Substitutions in a minibinder against a pyridoxamine 5'-phosphate oxidase family protein

The target, a pyridoxamine 5'-phosphate oxidase family protein from a Clostridium species: MNRQEYDRAASFWTSRESELKRMEPGQLLSKMEEFLTSHNTCALATGSGSFVRCTPLEYEYFRGRMWILTEGGLKFAALRDNSRVSAAVYEPYTGFDSMKGIQITGTAQVAEPGSREFKEYQIHRKEKEGEGAMIPQGLYLLVIHPEKMEGVFGEFLELGYSVRQTVEM

The starting binder, 77 residues long: MEDLDDVIEQALEIAEELKDKGKRSRDVTIGDFDVVIYVDDDDIDLILYDDDDDVYLFYRDDDNIYVLYADDDDDDR

Backbone model:
Amino acid sequence: MNRQEYDRAASFWTSRESELKRMEPGQLLSKMEEFLTSHNTCALATGSGSFVRCTPLEYEYFRGRMWILTEGGLKFAALRDNSRVSAAVYEPYTGFDSMKGIQITGTAQVAEPGSREFKEYQIHRKEKEGEGAMIPQGLYLLVIHPEKMEGVFGEFLELGYSVRQTVEM
Amino acid sequence: MEDLDDVIEQALEIAEELKDKGKRSRDVTIGDFDVVIYVDDDDIDLILYDDDDDVYLFYRDDDNIYVLYADDDDDDR
Repeated sequence: MNRQEYDRAASFWTSRESELKRMEPGQLLSKMEEFLTSHNTCALATGSGSFVRCTPLEYEYFRGRMWILTEGGLKFAALRDNSRVSAAVYEPYTGFDSMKGIQITGTAQVAEPGSREFKEYQIHRKEKEGEGAMIPQGLYLLVIHPEKMEGVFGEFLELGYSVRQTVEM
Repeated sequence: MEDLDDVIEQALEIAEELKDKGKRSRDVTIGDFDVVIYVDDDDIDLILYDDDDDVYLFYRDDDNIYVLYADDDDDDR
């Protein structure tokens, strides 16, 4: 493939966005957040130069961000030099009409103890587990700040919408 | 402290504006507090931070109020 062929392929979805009805942004965001809060596993893409990692991680989604406790790993070698990330949350493929998935583009932050994000996470733990809840020692807290969410939901066609839609944050 | 109810009321008015505009969060200074406002379809959350960036109050509309203070905060200063 030459450069123009790659460019045409890359623009496939954006070139078709006007062909079908778009969901209202507020309604779309609510739908995506509902999906994110009902799931607990993502694939987090991190990279720097030619180094790329795709890491399966347990997450929680609340207060507009994706929160991940992790012991470490090679994703930190990428994050040292590049905070740009992508996270995918999806269900196993069972056919086009039942597809459900979201790609989040944004930045990852390693939340330091004493940062506002760390304190917000402590509040969240106490709400779920009681006032004695603490973040286990030896774990890092990653906070994914979404800039864009791109969803593919087969059910959108039944409602008269494009199966692929985008929310800018 | 006598202004706390007023701070919460002002923050809740801003939260309703966010809901009307389809927005999810905003940081605003009200009185002596930095207030971070989060809204979703079900809840309005307010986190009030004091001058030391310690959480003074966590407030959730229509849910139980959870209050967190830094251990070394002293209101009689």

The site on the target includes one helical stretch carrying Pro25, Leu29, Ser30 and Glu33, and another carrying Arg116, Lys119, Glu120, Ile123 and Glu127. Arg63 and Gly64 lie in a loop, followed by Arg65 on a strand. The starting binder meets this highly charged surface mostly with its second, third and fourth strands, helped by Arg24 and Asp41 in loops. All structures and binding outcomes here are computed, not measured.

Every substitution is in the binder. Each design is made from the working design, meaning the best so far, and compared with it.

Compared with the starting binder, the design carrying Asp45Glu + Phe58Tyr + Arg60Phe shows a loss of predicted affinity. Before the change, Asp45 forms a salt bridge with the target's Arg63, Phe58 rests against its Arg63, Ile123 and Glu127, and Arg60 pairs with its Glu127. The variant has no reliable modelled pose. Removing one charge pair and lengthening a partner in another could both hurt, but the effects cannot be separated.

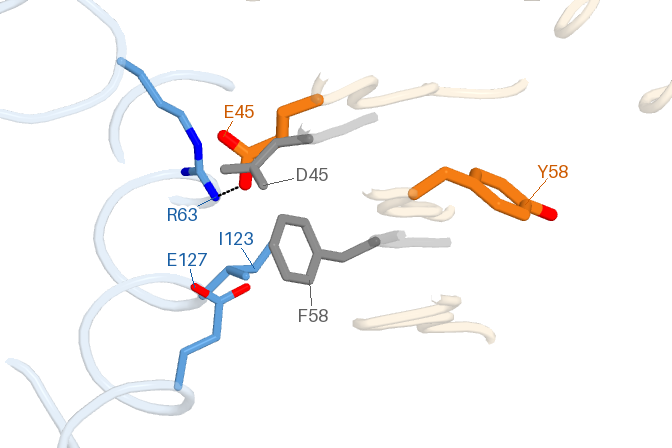
Asp45Glu and Phe58Tyr near the target's Arg63, Ile123 and Glu127, with old side chains in gray, new ones in orange and target residues in blue. Only one of the repeated predictions is pictured each time, with dashes for its possible hydrogen bonds; only those that persist from model to model count as bonds in the text.

With Asp54Arg, predicted binding is diminished. Asp54, on the fourth strand, makes a salt bridge with the target's Lys119, and with arginine there the binder finds no dependable placement. The likely reason is that an attraction has become a repulsion between two positive side chains.

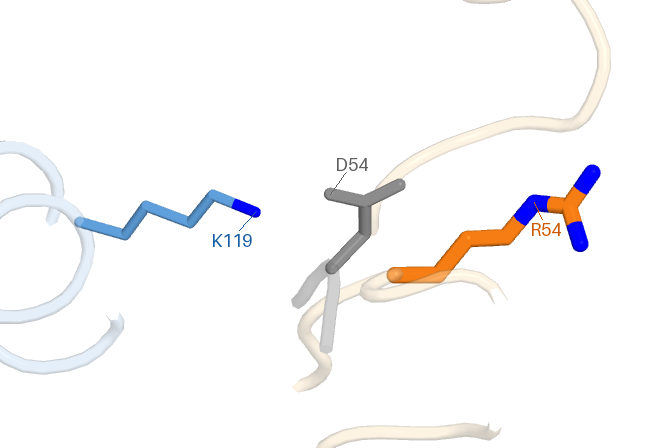
Asp54Arg beside the target's Lys119.

The Tyr59Arg mutant looks like a wash in the prediction. Tyr59, also on the fourth strand, has no consistent contact, while the arginine comes close to the like charge of the target's Arg63. The binder's Tyr38 meanwhile trades a hydrogen bond to the target's Arg65 for one to Glu33 and settles against Gly64. The starting binder remains the working design.

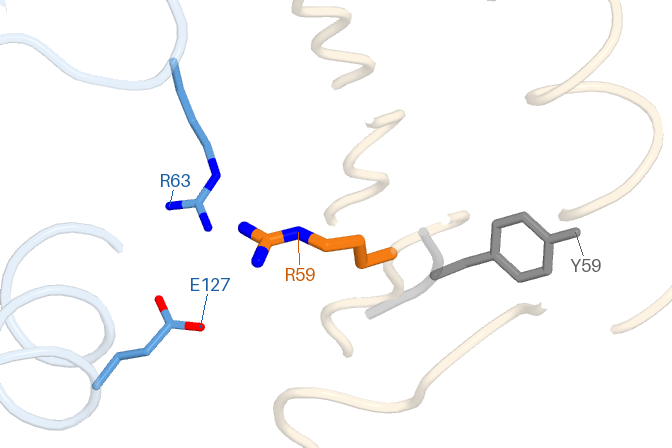
Tyr59Arg near the target's Arg63 and Glu127, with the old binder overlaid on the new pose.

Introducing Asp34Tyr + Phe58Tyr + Tyr66His is expected to lower binding. Asp34, on the second strand, gives up the charge it uses to pair with the target's Arg116. Phe58 gains a hydroxyl where it lies against the target, and Tyr66 has no regular contact to lose. No convincing pose results. The missing salt bridge is a plausible cause, though Phe58Tyr is common to this design and the first.

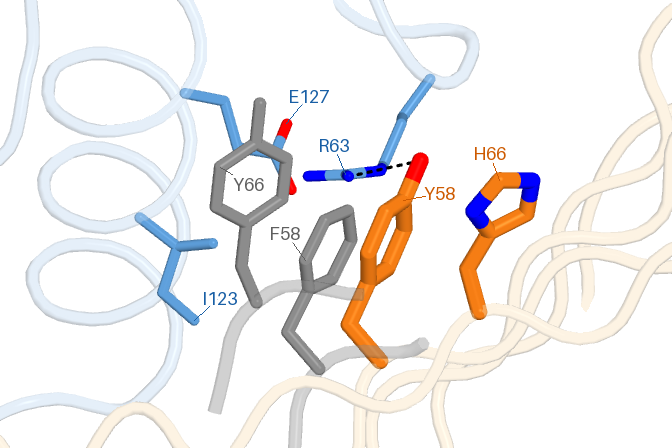
Phe58Tyr and Tyr66His, shown with the target's Arg63, Ile123 and Glu127.

When Asp41Phe is applied, modelled binding weakens. Asp41 hydrogen bonds to the target's Ser30 from a loop, and the phenylalanine variant cannot be placed with confidence. The ring cannot make that bond, and it may also be too bulky for the spot.

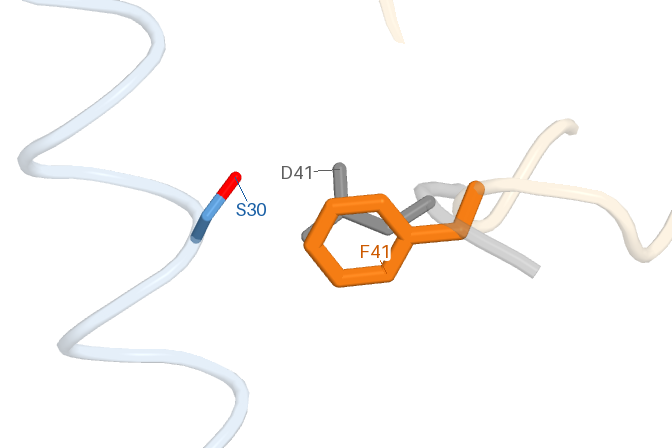
Asp41Phe beside the target's Ser30, with the variant placed on the earlier pose.

The design with Ser25Leu + Asp27Tyr + Tyr59Arg is predicted to be a tighter binder than the working design. None of the three old residues holds a steady contact. Now, on the first strand, Leu25 lies against the target's Arg65 and Tyr27 grazes Arg65 and His145, while Arg59 again approaches Arg63. The pose shifts, Tyr38 rearranges as it does with Tyr59Arg alone, and Asp45 adds packing against the target's Arg63.

Since Tyr59Arg is neutral alone, the gain probably involves the first-strand pair. An arginine has a long hydrocarbon stem, against which a leucine or an aromatic ring can rest. All three substitutions are carried forward.

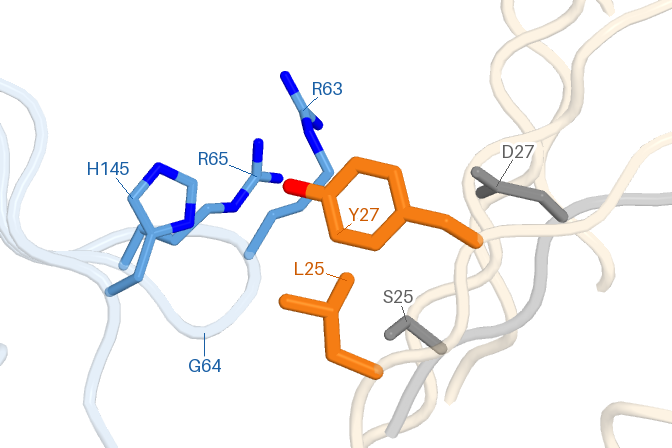
Ser25Leu and Asp27Tyr near the target's Arg63, Gly64, Arg65 and His145.

Against that new working design, the binder carrying Val36Glu + Asp43Ala + Leu68Ile shows a gain in predicted affinity. Val36, on the second strand, only brushes the target's Arg65, whereas Glu36 forms salt bridges with both Arg63 and Arg65, despite sitting near the like charge of Glu120. On the fifth strand, Ile68 packs against the target's Glu127, which leucine hardly reaches. Position 43 stays out of contact. Either the charge pairing or the closer packing could contribute, and all three substitutions are kept.

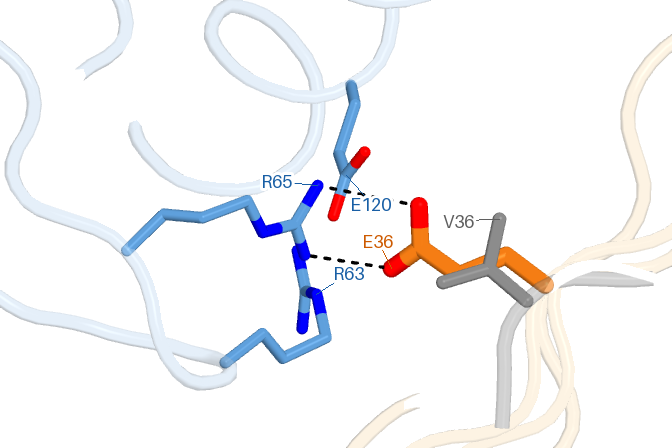
Val36Glu among the target's Arg63, Arg65 and Glu120.

With Gly22Ala, computed binding is enhanced. The loop glycine makes only a glancing contact with the target's Leu29, while alanine sets its methyl group against Pro25. This small nonpolar contact may help, as may the reduced flexibility of a loop that has lost a glycine. Ala22 joins the working design.

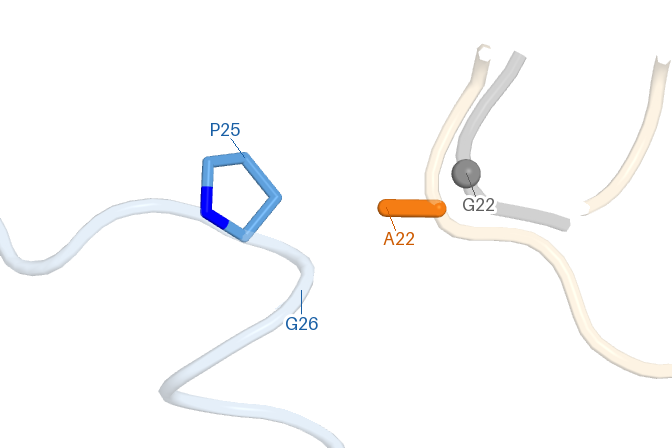
Gly22Ala next to the target's Pro25 and Gly26.

The Met1Gly + Leu4Ile + Asp40Thr mutant comes out about level in predicted binding. These positions, at the N terminus, in the first helix and in a loop, have no lasting contact with the target before or after, which fits the result. The substitutions are not kept.

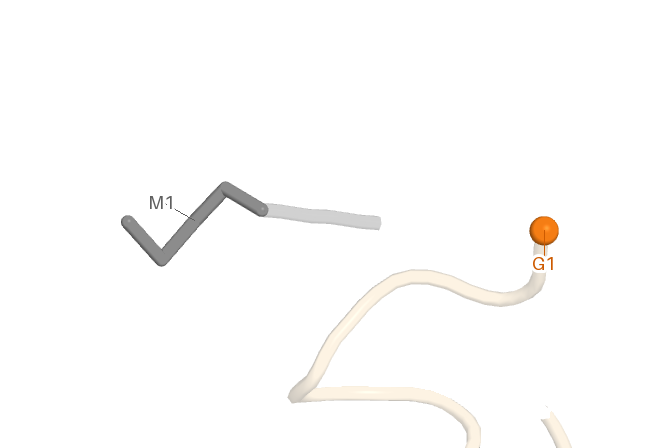
Met1Gly, with the old binder overlaid on the new pose and no target residue near enough to draw.

Introducing Tyr38Lys + Tyr49Leu + Tyr69Asp is expected to lower binding sharply. In the working design Tyr38 covers the target's Arg63 and Gly64, Tyr49 lies along Arg116 and hydrogen bonds to its backbone, and Tyr69 rests on Ile123. Without these rings there is no trustworthy pose. Lysine would bring a positive charge toward an arginine, and aspartate a charge toward a nonpolar side chain, but no single substitution can be blamed.

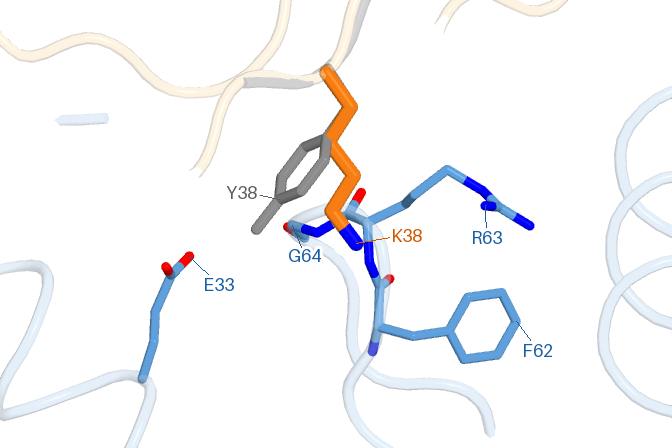
Tyr38Lys near the target's Glu33, Phe62, Arg63 and Gly64, with the variant placed on the earlier pose.

When Asp5Glu + Asp40Thr + Asp41Pro is applied, modelled binding holds about steady. Positions 5 and 40 stay out of contact, and Pro41 just skims the target's Ser30 where aspartate makes a hydrogen bond. Elsewhere, Tyr38 gains a bond to the backbone of the target's Gly64, Asp71 pairs with its Lys119, and Ala22 leaves its Pro25. The Ser30 bond thus seems dispensable here, which suggests that bulk is part of the trouble with Phe41 in the earlier background. The working design is unchanged.

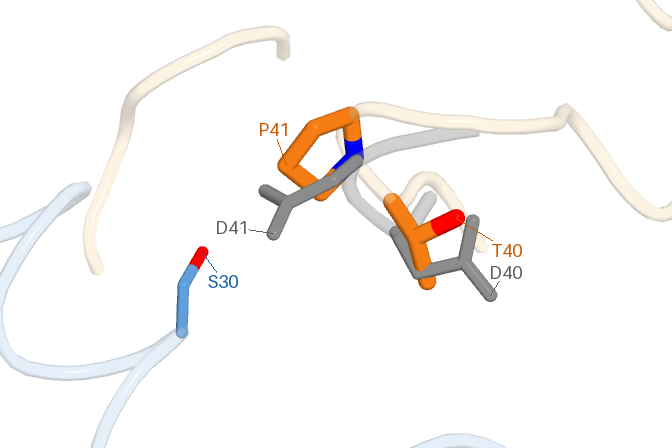
Asp41Pro and Asp40Thr near the target's Ser30.

The design with Ala22His + Tyr27Asp + Ile47Leu is predicted to be a looser binder than the working design. His22 touches the target's Gly26 as well as Pro25. However, Tyr27 has by now formed a hydrogen bond to the target's Arg65, and the shorter aspartate makes no stable contact despite its complementary charge. On the third strand, Leu47 keeps the packing against the target's Glu120 but loses that against Arg63. Arg24 also drops its bond to the target's Ser30, while Asp71 pairs with Lys119. The losses around the two arginines may outweigh the additions.

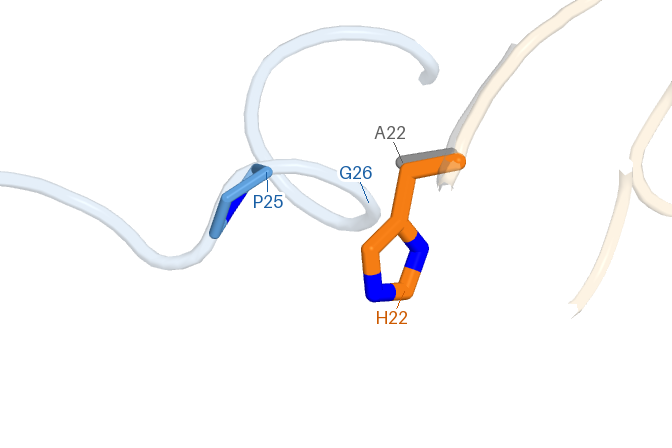
Ala22His beside the target's Pro25 and Gly26.

Compared with the working design, the binder carrying Glu36Leu shows essentially no change in predicted affinity. Glu36 at this stage pairs with the target's Arg65 and sits near its Glu120, and leucine makes only light contact with these and Arg63. The hydrogen bonds from Tyr27 and Tyr49 disappear, and Asp71 pairs with the target's Lys119. Losing an attraction and a repulsion together may roughly cancel, so the earlier gain cannot simply be credited to the Glu36 salt bridges. Glu36 stays.

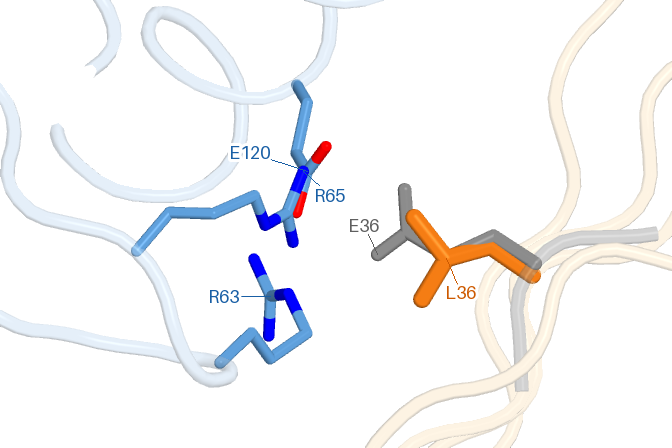
Glu36Leu among the target's Arg63, Arg65 and Glu120.

With Leu57Met, computed binding is largely unaffected. Leu57, on the fourth strand, just reaches the target's Arg63, Ile123 and Glu127, and methionine packs against Ile123. Tyr69 and Asp71 pick up contacts with the target's Lys119, while Tyr49 loses its bond to the Arg116 backbone. The added contacts bring no clear benefit, and Leu57 is retained.

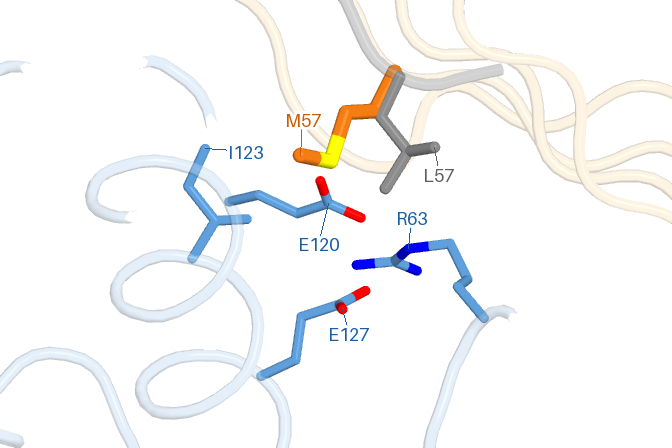
Leu57Met near the target's Arg63, Glu120, Ile123 and Glu127.

The Tyr69Arg mutant looks like a large step backward in the prediction. Tyr69, on the fifth strand, rests on the target's Ile123, while arginine finds no steady partner. Ala70 moves onto Ile123 instead, and Ile68 comes away from the target's Glu127. Because this substitution is made alone, it is good evidence that position 69 matters. A broad ring probably covers Ile123 and steadies the neighboring contact in a way that a flexible, charged chain cannot.

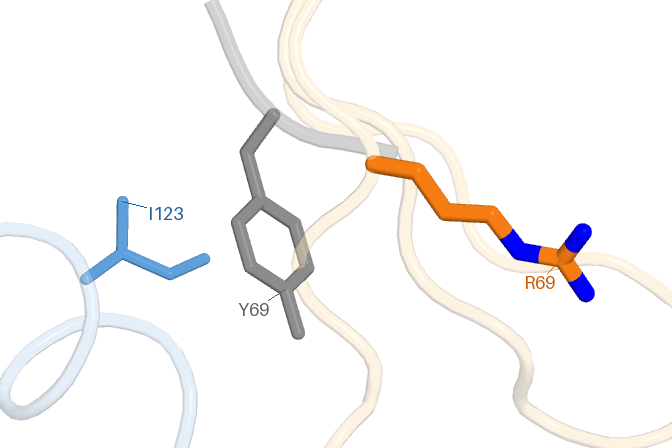
Tyr69Arg beside the target's Ile123.

Introducing Leu25Ile + Glu36Asp + Tyr49Lys is expected to lower binding greatly, and the variant has no reliable pose. Leu25 and Glu36 both engage the target's Arg65, and their replacements change the shape of one and shorten the other. Lys49 puts a positive charge where the tyrosine ring lies along the target's Arg116. That repulsion is a reasonable suspect, though it is not tested alone.

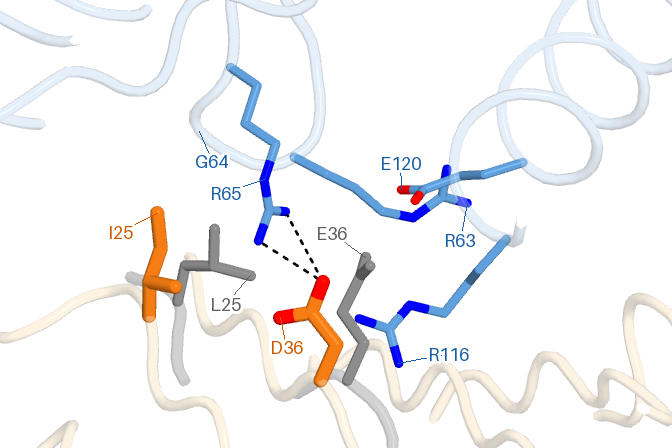
Glu36Asp and Leu25Ile with the target's Arg63, Gly64, Arg65, Arg116 and Glu120.

When Lys23Phe + Glu36Tyr + Leu57Trp is applied, modelled binding weakens markedly. Lys23, in a loop, hydrogen bonds to the backbone of the target's Glu168 and leans on Met169, and phenylalanine cannot supply that side-chain bond. Positions 36 and 57, which tolerate leucine and methionine respectively, receive much larger rings. Crowding is a possible explanation, but there is no dependable pose to check it against.

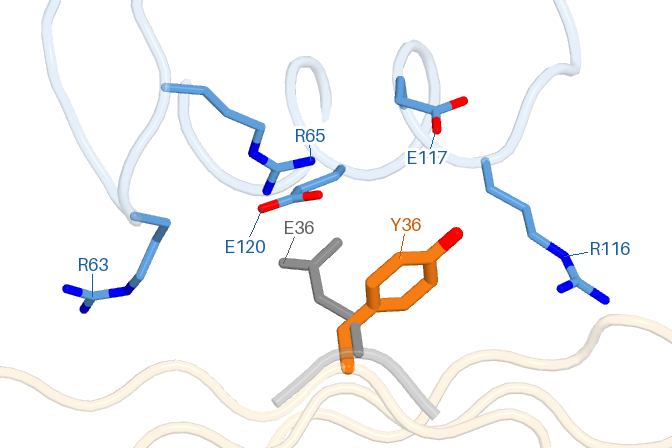
Glu36Tyr near the target's Arg63, Arg65, Arg116, Glu117 and Glu120.

The design with Tyr38Phe + Asp45Glu + Tyr69Ile is predicted to be a far looser binder than the working design. Tyr38 loses its hydroxyl beside the target's Arg63 and Gly64, the acid that pairs with Arg63 grows longer, and the ring on Ile123 becomes a small branched side chain. No convincing placement emerges. The result fits the sensitivity of position 69, although Asp45Glu also appears in an earlier design with weaker predicted binding.

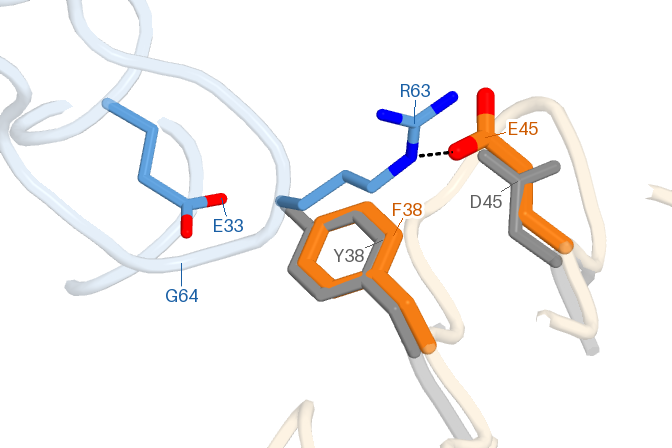
Tyr38Phe and Asp45Glu near the target's Glu33, Arg63 and Gly64.

The best design overall carries Gly22Ala + Ser25Leu + Asp27Tyr + Val36Glu + Asp43Ala + Tyr59Arg + Leu68Ile. It is predicted to bind far better than the starting binder, with a confidently modelled interface.

Its sequence is: MEDLDDVIEQALEIAEELKDKAKRLRYVTIGDFDVEIYVDDDAIDLILYDDDDDVYLFRRDDDNIYVIYADDDDDDR

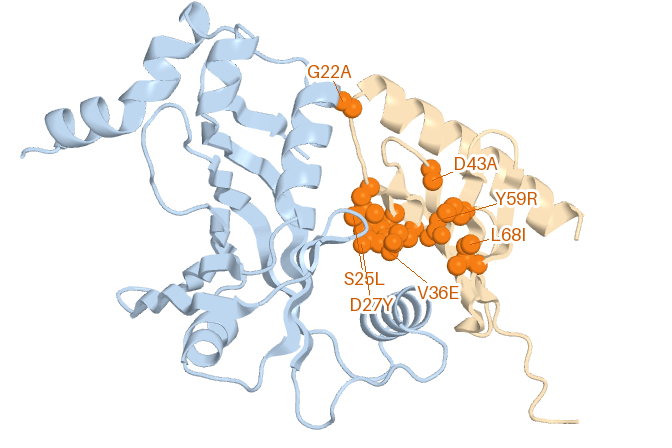
The whole final complex, with the target in pale blue, the binder in pale orange and the side chains that differ from the start as orange spheres.

The predictions favor a binder that meets this target's arginines with both packing and negative charge. Leu25, Tyr27 and Glu36 surround the target's Arg65. Tyr38, Asp45 and Ile47 engage its Arg63, and Asp34, Tyr49 and Asp53 engage its Arg116. Further along that helix, the target's Ile123 is covered by Val55 and Tyr69, and its Glu127 meets Ile68 and Arg59. In the binder's loop, Lys23 reaches the target's Glu168 and Met169, and Arg24 pairs with its Glu33. Many of these roles are inferred from contacts or grouped substitutions. The clearest single-position preferences are tyrosine over arginine at 69, alanine over glycine at 22 and, in the starting binder, aspartate over arginine at 54.

The models tolerate leucine at 36, methionine at 57, proline at 41 and the changes tried away from the interface, without a gain. They argue against a positive charge at 54 facing the target's Lys119, a bulky ring at 41 and the loss of Tyr69. Less certainly, they also disfavor lysine at 38 or 49, a longer acid at 45, tyrosine at 58 and large aromatics at 23, 36 and 57.